Recognition of a TRASH domain protein by a nanobody

The target was a TRASH domain-containing protein from Sulfodiicoccus acidiphilus, or possibly one domain of it. The site consisted mostly of loops, bordered by a few helical and strand residues.

Target sequence: MVEGSGCALCGASWGNVWRDVEGTRLFFCCEVCAVGFTNFVERAKRDAGWSKVDRVRIVGDFRGRKGSVESGGERRVYFFTLNSDGSLRTFLRTE

Starting nanobody sequence: QVQLVESGGGLVQAGDSLRLSCAASGRTLEDLYMGWFRQAPGKERERVASIHGFYGSTDYADSVKGRFTISRDNAKRTLYLQMNTLKPEDTAVYYCAAEDFGRKDYWGQGTQVTVSS

The predicted pose of the binder on its target:
């Protein structure tokens, strides 16, 4: 589902937030990262018309992230940023 | 490079409050994930509290929830731990720590907190 270790959004090692996202139990360093990751995935599903996401890869940092999402062999890339409550501030398909 | 220096430790009585400070240099706090850890004699080091530098969101160990508060002053590049209702079980060396979100981490030298009954 998600590559790498640590928080599924930002990569930080510390914290103790766990959430089920797209059928996978994921670790997050804090509630904002958990809410933000979930909001991103749900928004990408809505934009693409997908019922599920098979894989997510995120690069970049809080200043601007590119999230690659895959479903059934199809792939999209979005640029996104979050507000401090985990809501999406920017969301734009880039591929 | 980040340098971290703790202060504010000492000997207190059960029920007292104490505030630890951690002076950070080298980087702005907004770019780091920071926290307080502690280690009691004969025990493993444990996370006490952490804060996401950009979002300001916090996370606490169950043993300190409701009693301890992590905070910061970004202008002074200082991280704080307010410890209320202290118990003898809180006796430990407290460490300020920071990480570059899963990459390199940085540690202070520690400050001793001793809580007597």
């Amino acid at each position: 589902m998600v590559e790498g270790s640590g928080c599924a959004l930002c990569g930080a090692s510390w914290g103790n937030v766990w959430r089920d996202v797209e059928g996978t139990r994921l670790f997050f360093c804090c509630e904002v990262c958990a809410v933000g990751f979930t909001n991103f995935v749900e928004r990408a599903k809505r934009d693409a018309g997908w019922s599920k996401v098979d894989r997510v890869r995120i690069v970049g940092d809080f200043r601007g992230r590119k999230g690659s999402v895959e479903s059934g062999g199809e792939r999209r890339v979005y640029f996104f940023t979050l507000n401090s409550d985990g809501s999406l501030r920017t969301f734009l398909r880039t591929e | 490079q980040v340098q971290l220096v703790e202060s504010g430790g000492g000997l207190v009585q059960a029920g007292d409050s104490l505030r630890l400070s951690c002076a950070a240099s080298g980087r702005t706090l907004e770019d780091l994930y920071m926290g307080w850890f502690r280690q009691a004699p004969g025990k493993e080091r444990e996370r006490v509290a952490s804060i996401h530098g950009f979002y300001g969101s916090t996370d606490y160990a169950d043993s300190v929830k409701g009693r301890f508060t992590i905070s910061r002053d970004n202008a002074k590049r200082t991280l704080y731990l307010q410890m209320n209702t202290l118990k003898p079980e809180d006796t430990a060396v407290y460490y300020c720590a920071a990480e570059d979100f899963g990459r390199k981490d940085y540690w202070g030298q520690g400050t001793q907190v001793t809580v007597s009954s």

All structures here were computed, and every effect on binding is a prediction drawn from them rather than a measurement. Residues are numbered sequentially along each chain, not by an antibody scheme.

At the start, binder Y33, F37, A97 and E99 surrounded target W14. CDR2 reached target C30, V32, F62 and L82 to S84, while binder D31 paired with target R63. Each mutant was compared with its parent, the best design up to that point.

With H52→N, predicted binding fell sharply. In CDR2, the histidine had rested against target C30. Asparagine is polar too but lacks the ring, which may have mattered, although the mutant could not be placed reliably on the target.

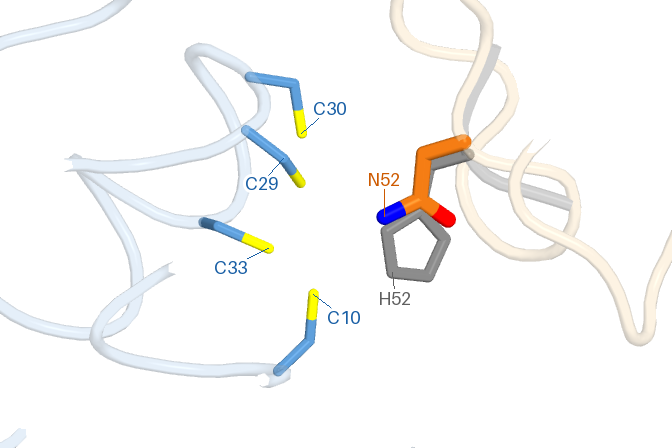
H52→N near target C10, C29, C30 and C33, with the old side chain gray, the new one orange and target residues blue. Dashes in these pictures mark polar contacts in a single prediction; the text goes by what most predictions agree on, which may be fewer bonds.

F101→S was computed to underperform the parent by a wide margin. This CDR3 phenylalanine had covered target C10. No dependable complex emerged, so the loss of a broad nonpolar surface was only a plausible explanation.

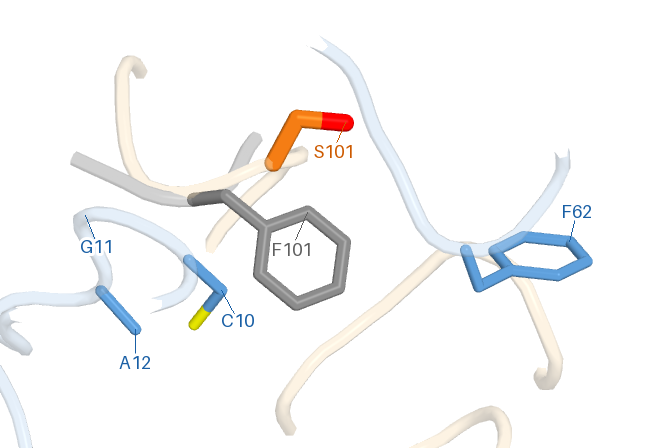
F101→S near target C10, G11, A12 and F62.

Predicted affinity after H52→Y was greatly reduced. A larger ring replaced the histidine beside target C30, and the binding geometry was again uncertain. Together with the asparagine result, this suggested a need for histidine's particular size and polarity.

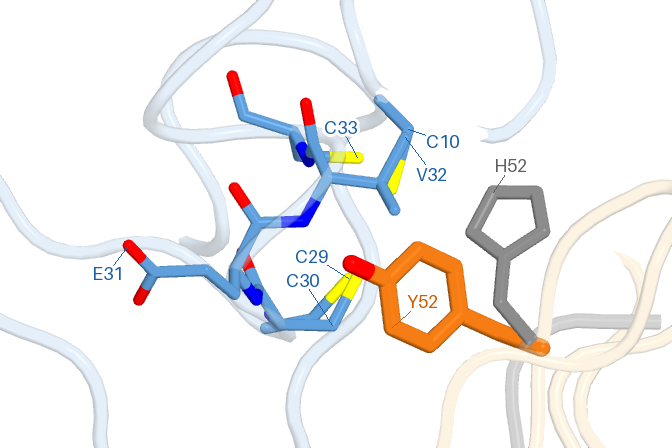
H52→Y laid onto the parent's pose, with target C10 and C29 to C33.

For Y33→I, the prediction was greatly enhanced binding, and this mutant became the parent. The CDR1 tyrosine had contacted target A12, W14 and C29 and hydrogen-bonded to the backbone of W14 and C29. Isoleucine kept those neighbors without the hydrogen bonds, while binder E99 lost its contact with target A12. A compact, branched hydrocarbon apparently suited this patch better than a long ring with a polar tip.

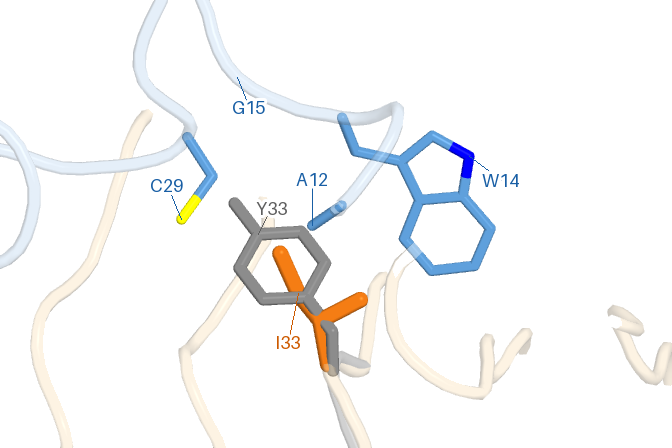
Y33→I among target A12, W14, G15 and C29.

I33→V was expected to impair binding severely. Shorter by one carbon, valine only grazed target A12 and W14 and no longer reached C29. Added packing of binder D59 against target N16, and of binder E99 against target A12, did not compensate. Position 33 seemed to need reach as well as nonpolar character.

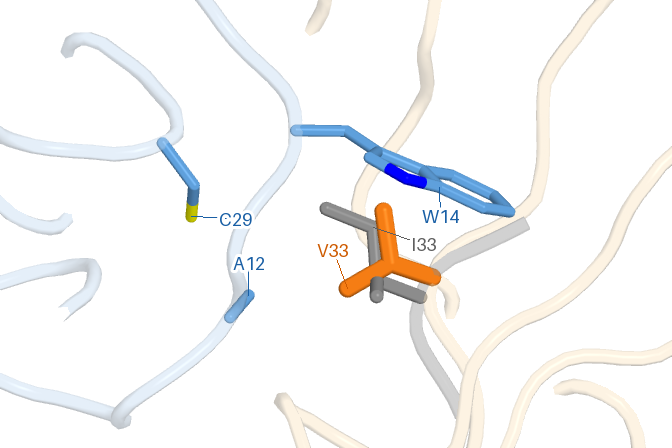
I33→V beside target A12, W14 and C29.

After D31→Y, the modeled binder held the target far more loosely than the parent did. The CDR1 aspartate had formed a salt bridge with target R63. Tyrosine instead lay against target F62 and R63, and binder F101 gained contact with target A12. The charge pair was probably worth more than the added packing.

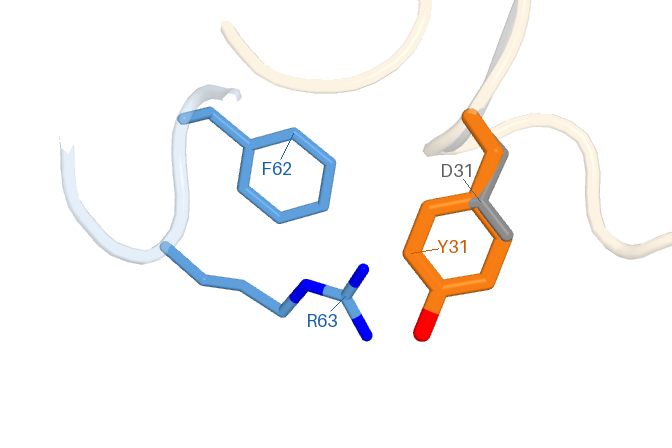
D31→Y beside target F62 and R63.

With S50→A + F54→V, computed binding dropped steeply. In CDR2, S50 had brushed target W14 and G15, and F54 had leaned on target F62. Removing the aromatic contact may have hurt, but the complex was unreliable and neither mutation was tested alone.

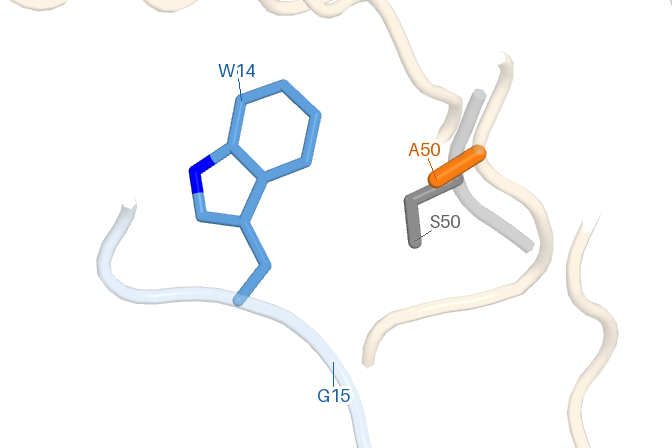
S50→A near target W14 and G15.

I33→D + A97→W was predicted to fall far short of the parent. Binder I33 had met target A12, W14 and C29, and A97 in CDR3 had also adjoined W14. A buried charge or crowding by the new tryptophan could each have been costly, but without a trustworthy structure or single mutants the cause stayed open.

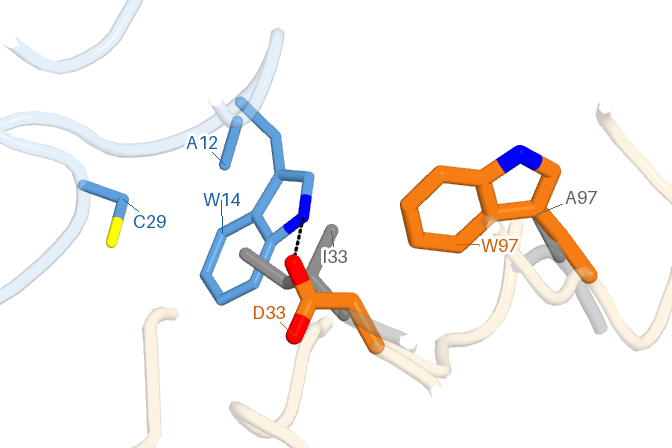
I33→D + A97→W near target A12, W14 and C29.

Predicted affinity after T58→A improved, and the mutation joined I33 in the parent. The CDR2 threonine had only skimmed target C30, and alanine made no persistent contact. Binder S50 now packed against target W14, hinting at a small adjustment of the loop, though the contacts at position 58 did not explain the gain.

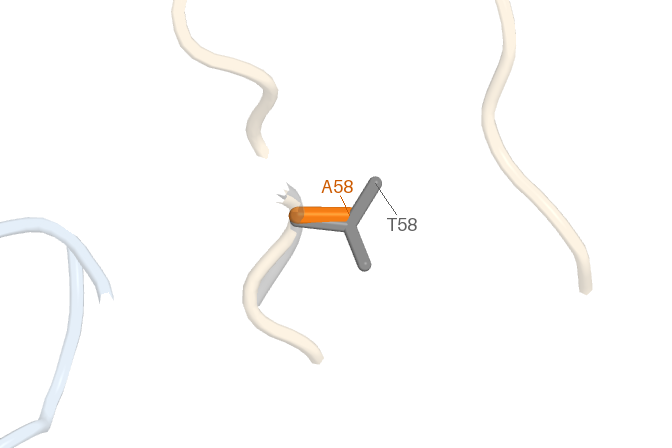
T58→A, with no target residue close enough to be drawn.

For F54→G, the prediction was much reduced binding. Glycine kept only a trace of the ring's contact with target F62. Binder E30 and Y55 came against F62 instead, but Y55 left target N83 and S84, and binder R47 lost its packing on target W14. In this parent, the rearrangement apparently did not repay the lost contacts.

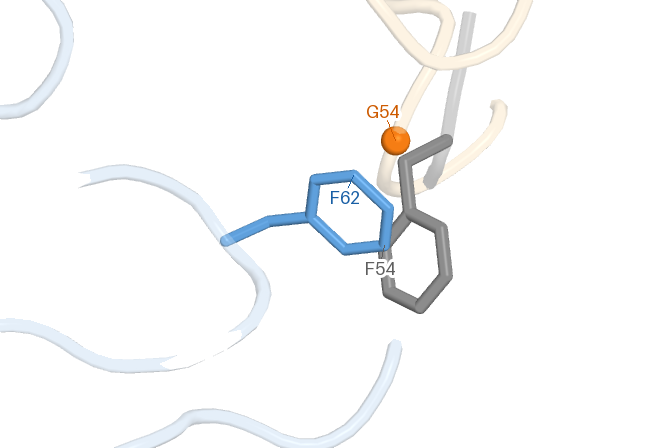
F54→G beside target F62.

F54→L was expected to weaken binding greatly. Leucine still met target F62, and contacts formed between binder D59 and target N16 and between binder F101 and target A12. However, binder S50 withdrew from target W14, and binder Y55 from target L82 and N83. The cost may have lain in these disturbed neighbors.

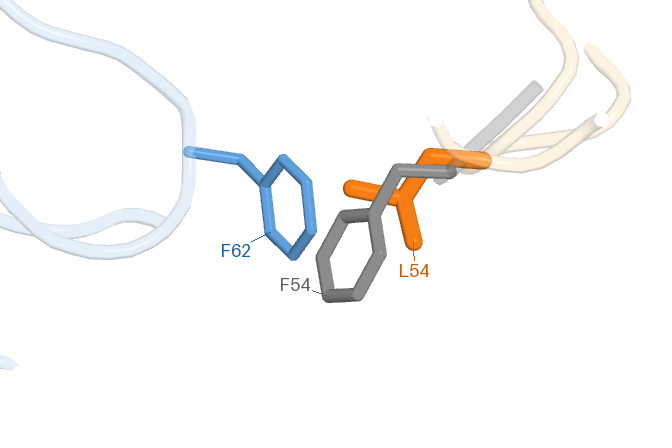
F54→L beside target F62.

After G102→T, the binder was predicted to grip much more loosely than the parent. The backbone of this CDR3 glycine had hydrogen-bonded to that of target G11, whereas threonine made no lasting contact. Binder R103 took over at G11, but binder F101, S50 and Y55 lost target C10, W14 and N83, respectively. Glycine likely allowed a loop shape that a branched residue could not easily adopt.

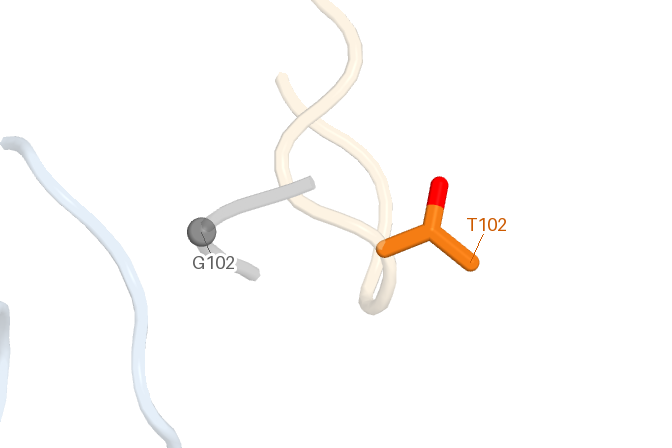
G102→T, with the parent laid onto the new pose and no target residue close enough to be drawn.

With F54→G + D105→E, predicted binding rose, and both mutations were carried forward. Glycine again gave up most of the contact with target F62, but in CDR3 the longer glutamate lay against target W14, which aspartate had scarcely reached. Binder E30 packed against target F62 and formed a salt bridge with R63. Less favorably, binder D31 approached the like-charged target D61, and binder Y55 left target N83 and S84. Since F54→G alone had fared badly in the same parent, D105→E appeared to make the difference, although its effect without G54 was not tested.

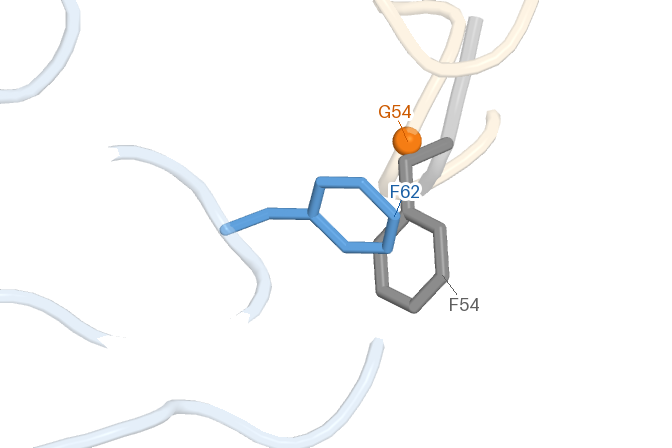
F54→G in the double mutant, beside target F62.

Y55→T was computed to underperform this new parent badly. The CDR2 tyrosine had spanned target V32, C33, F62 and L82, while threonine merely brushed S84. Binder H52 also lost the contact it had by then made with target C10. A short side chain seemed unable to bridge this largely nonpolar surface.

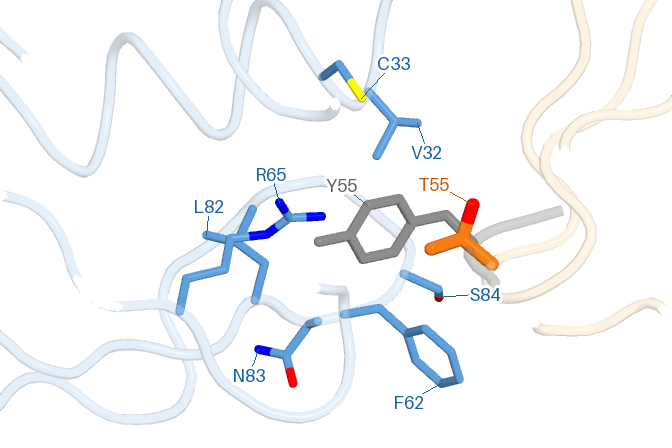
Y55→T among target V32, C33, F62, R65 and L82 to S84.

Predicted affinity after S50→L was much lower. Leucine contacted target W14 as serine had, but the surroundings shifted. Binder H52 moved from target C10 to C30, and binder E99 gained packing on target A12 and a hydrogen bond to the W14 backbone. Meanwhile, binder E30 lost its salt bridge to target R63, and binder Y55 left target C33. The extra bulk may have changed how the nanobody was seated.

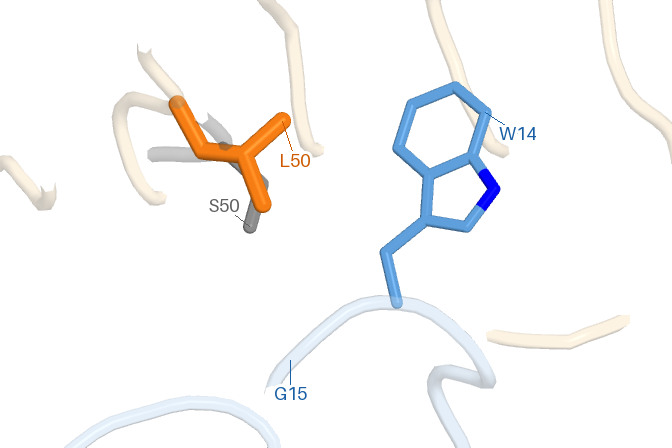
S50→L beside target W14 and G15.

For G35→T + G102→D, the prediction was a large loss of binding. G35 in CDR1 had lightly touched target W14, and binder G102 had made the backbone hydrogen bond to target G11. New side chains might have crowded the tryptophan or strained CDR3, but no reliable complex was obtained and the effects could not be separated.

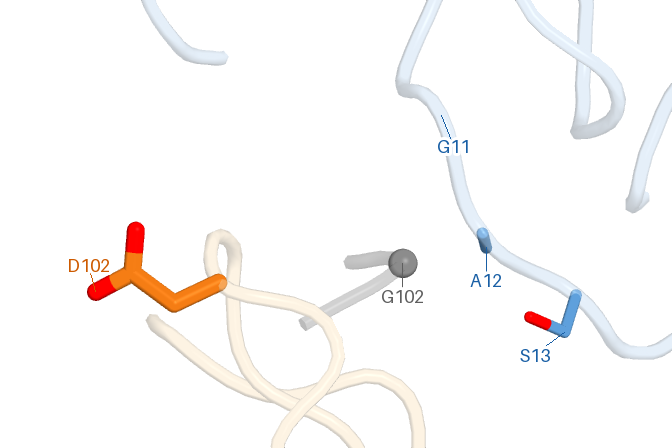
G102→D laid onto the parent's pose, with target G11, A12 and S13.

I33→E was expected to impair binding greatly. Glutamate kept contact with target A12 and W14 but not C29. Binder H52 gained target C30, while the salt bridge from binder E30 to target R63 disappeared. A carboxylate was probably too costly to bury in this nonpolar patch.

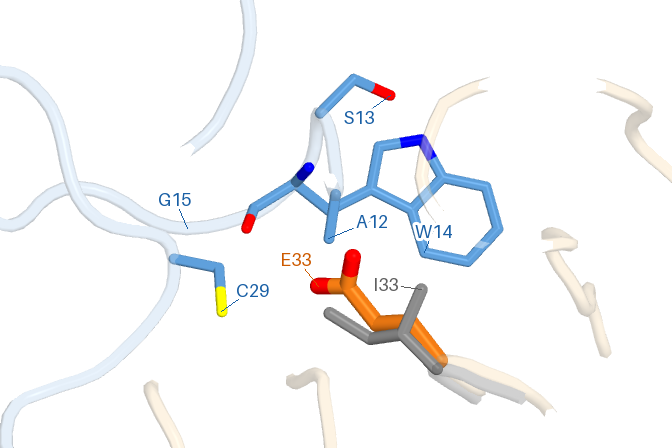
I33→E among target A12 to G15 and C29.

The best design overall carried Y33→I + F54→G + T58→A + D105→E. It was predicted to bind far better than the starting nanobody, and its interface was modeled with confidence.

Final sequence: QVQLVESGGGLVQAGDSLRLSCAASGRTLEDLIMGWFRQAPGKERERVASIHGGYGSADYADSVKGRFTISRDNAKRTLYLQMNTLKPEDTAVYYCAAEDFGRKEYWGQGTQVTVSS

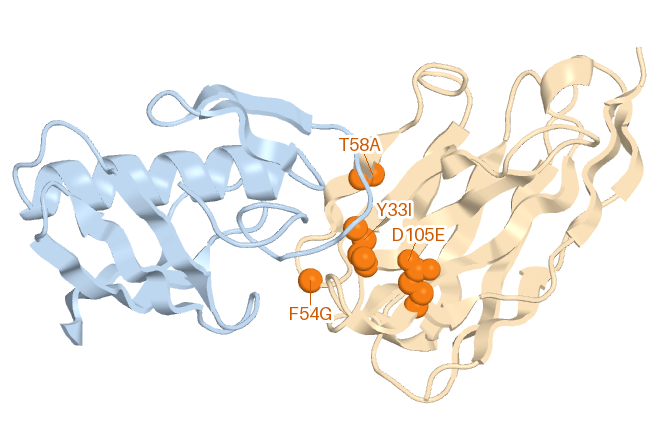
The whole final complex, with the target pale blue, the binder pale orange and side chains that differ from the start as orange spheres.

The predictions favored a close but uncrowded fit around target W14, supplied by binder I33, F37, R47, S50, A97, E99 and E105. Isoleucine suited position 33 better than tyrosine, valine or glutamate, and serine suited position 50 better than leucine. Along the same target loop, they favored histidine at binder position 52 and phenylalanine at 101 against C10, and glycine at 102 against G11, with binder E99 and D59 hydrogen-bonding to target S13 and N16.

Elsewhere, they favored the acidic binder residues E30 and D31 facing target R63, a large aromatic side chain at position 55, and alanine over threonine at 58. Glycine at 54 was favored only in company with E105. The changes to avoid, by these predictions, were charge at position 33, bulk at 50, a side chain at 102, loss of the acid at 31, and small polar replacements for the rings at 52, 55 and 101.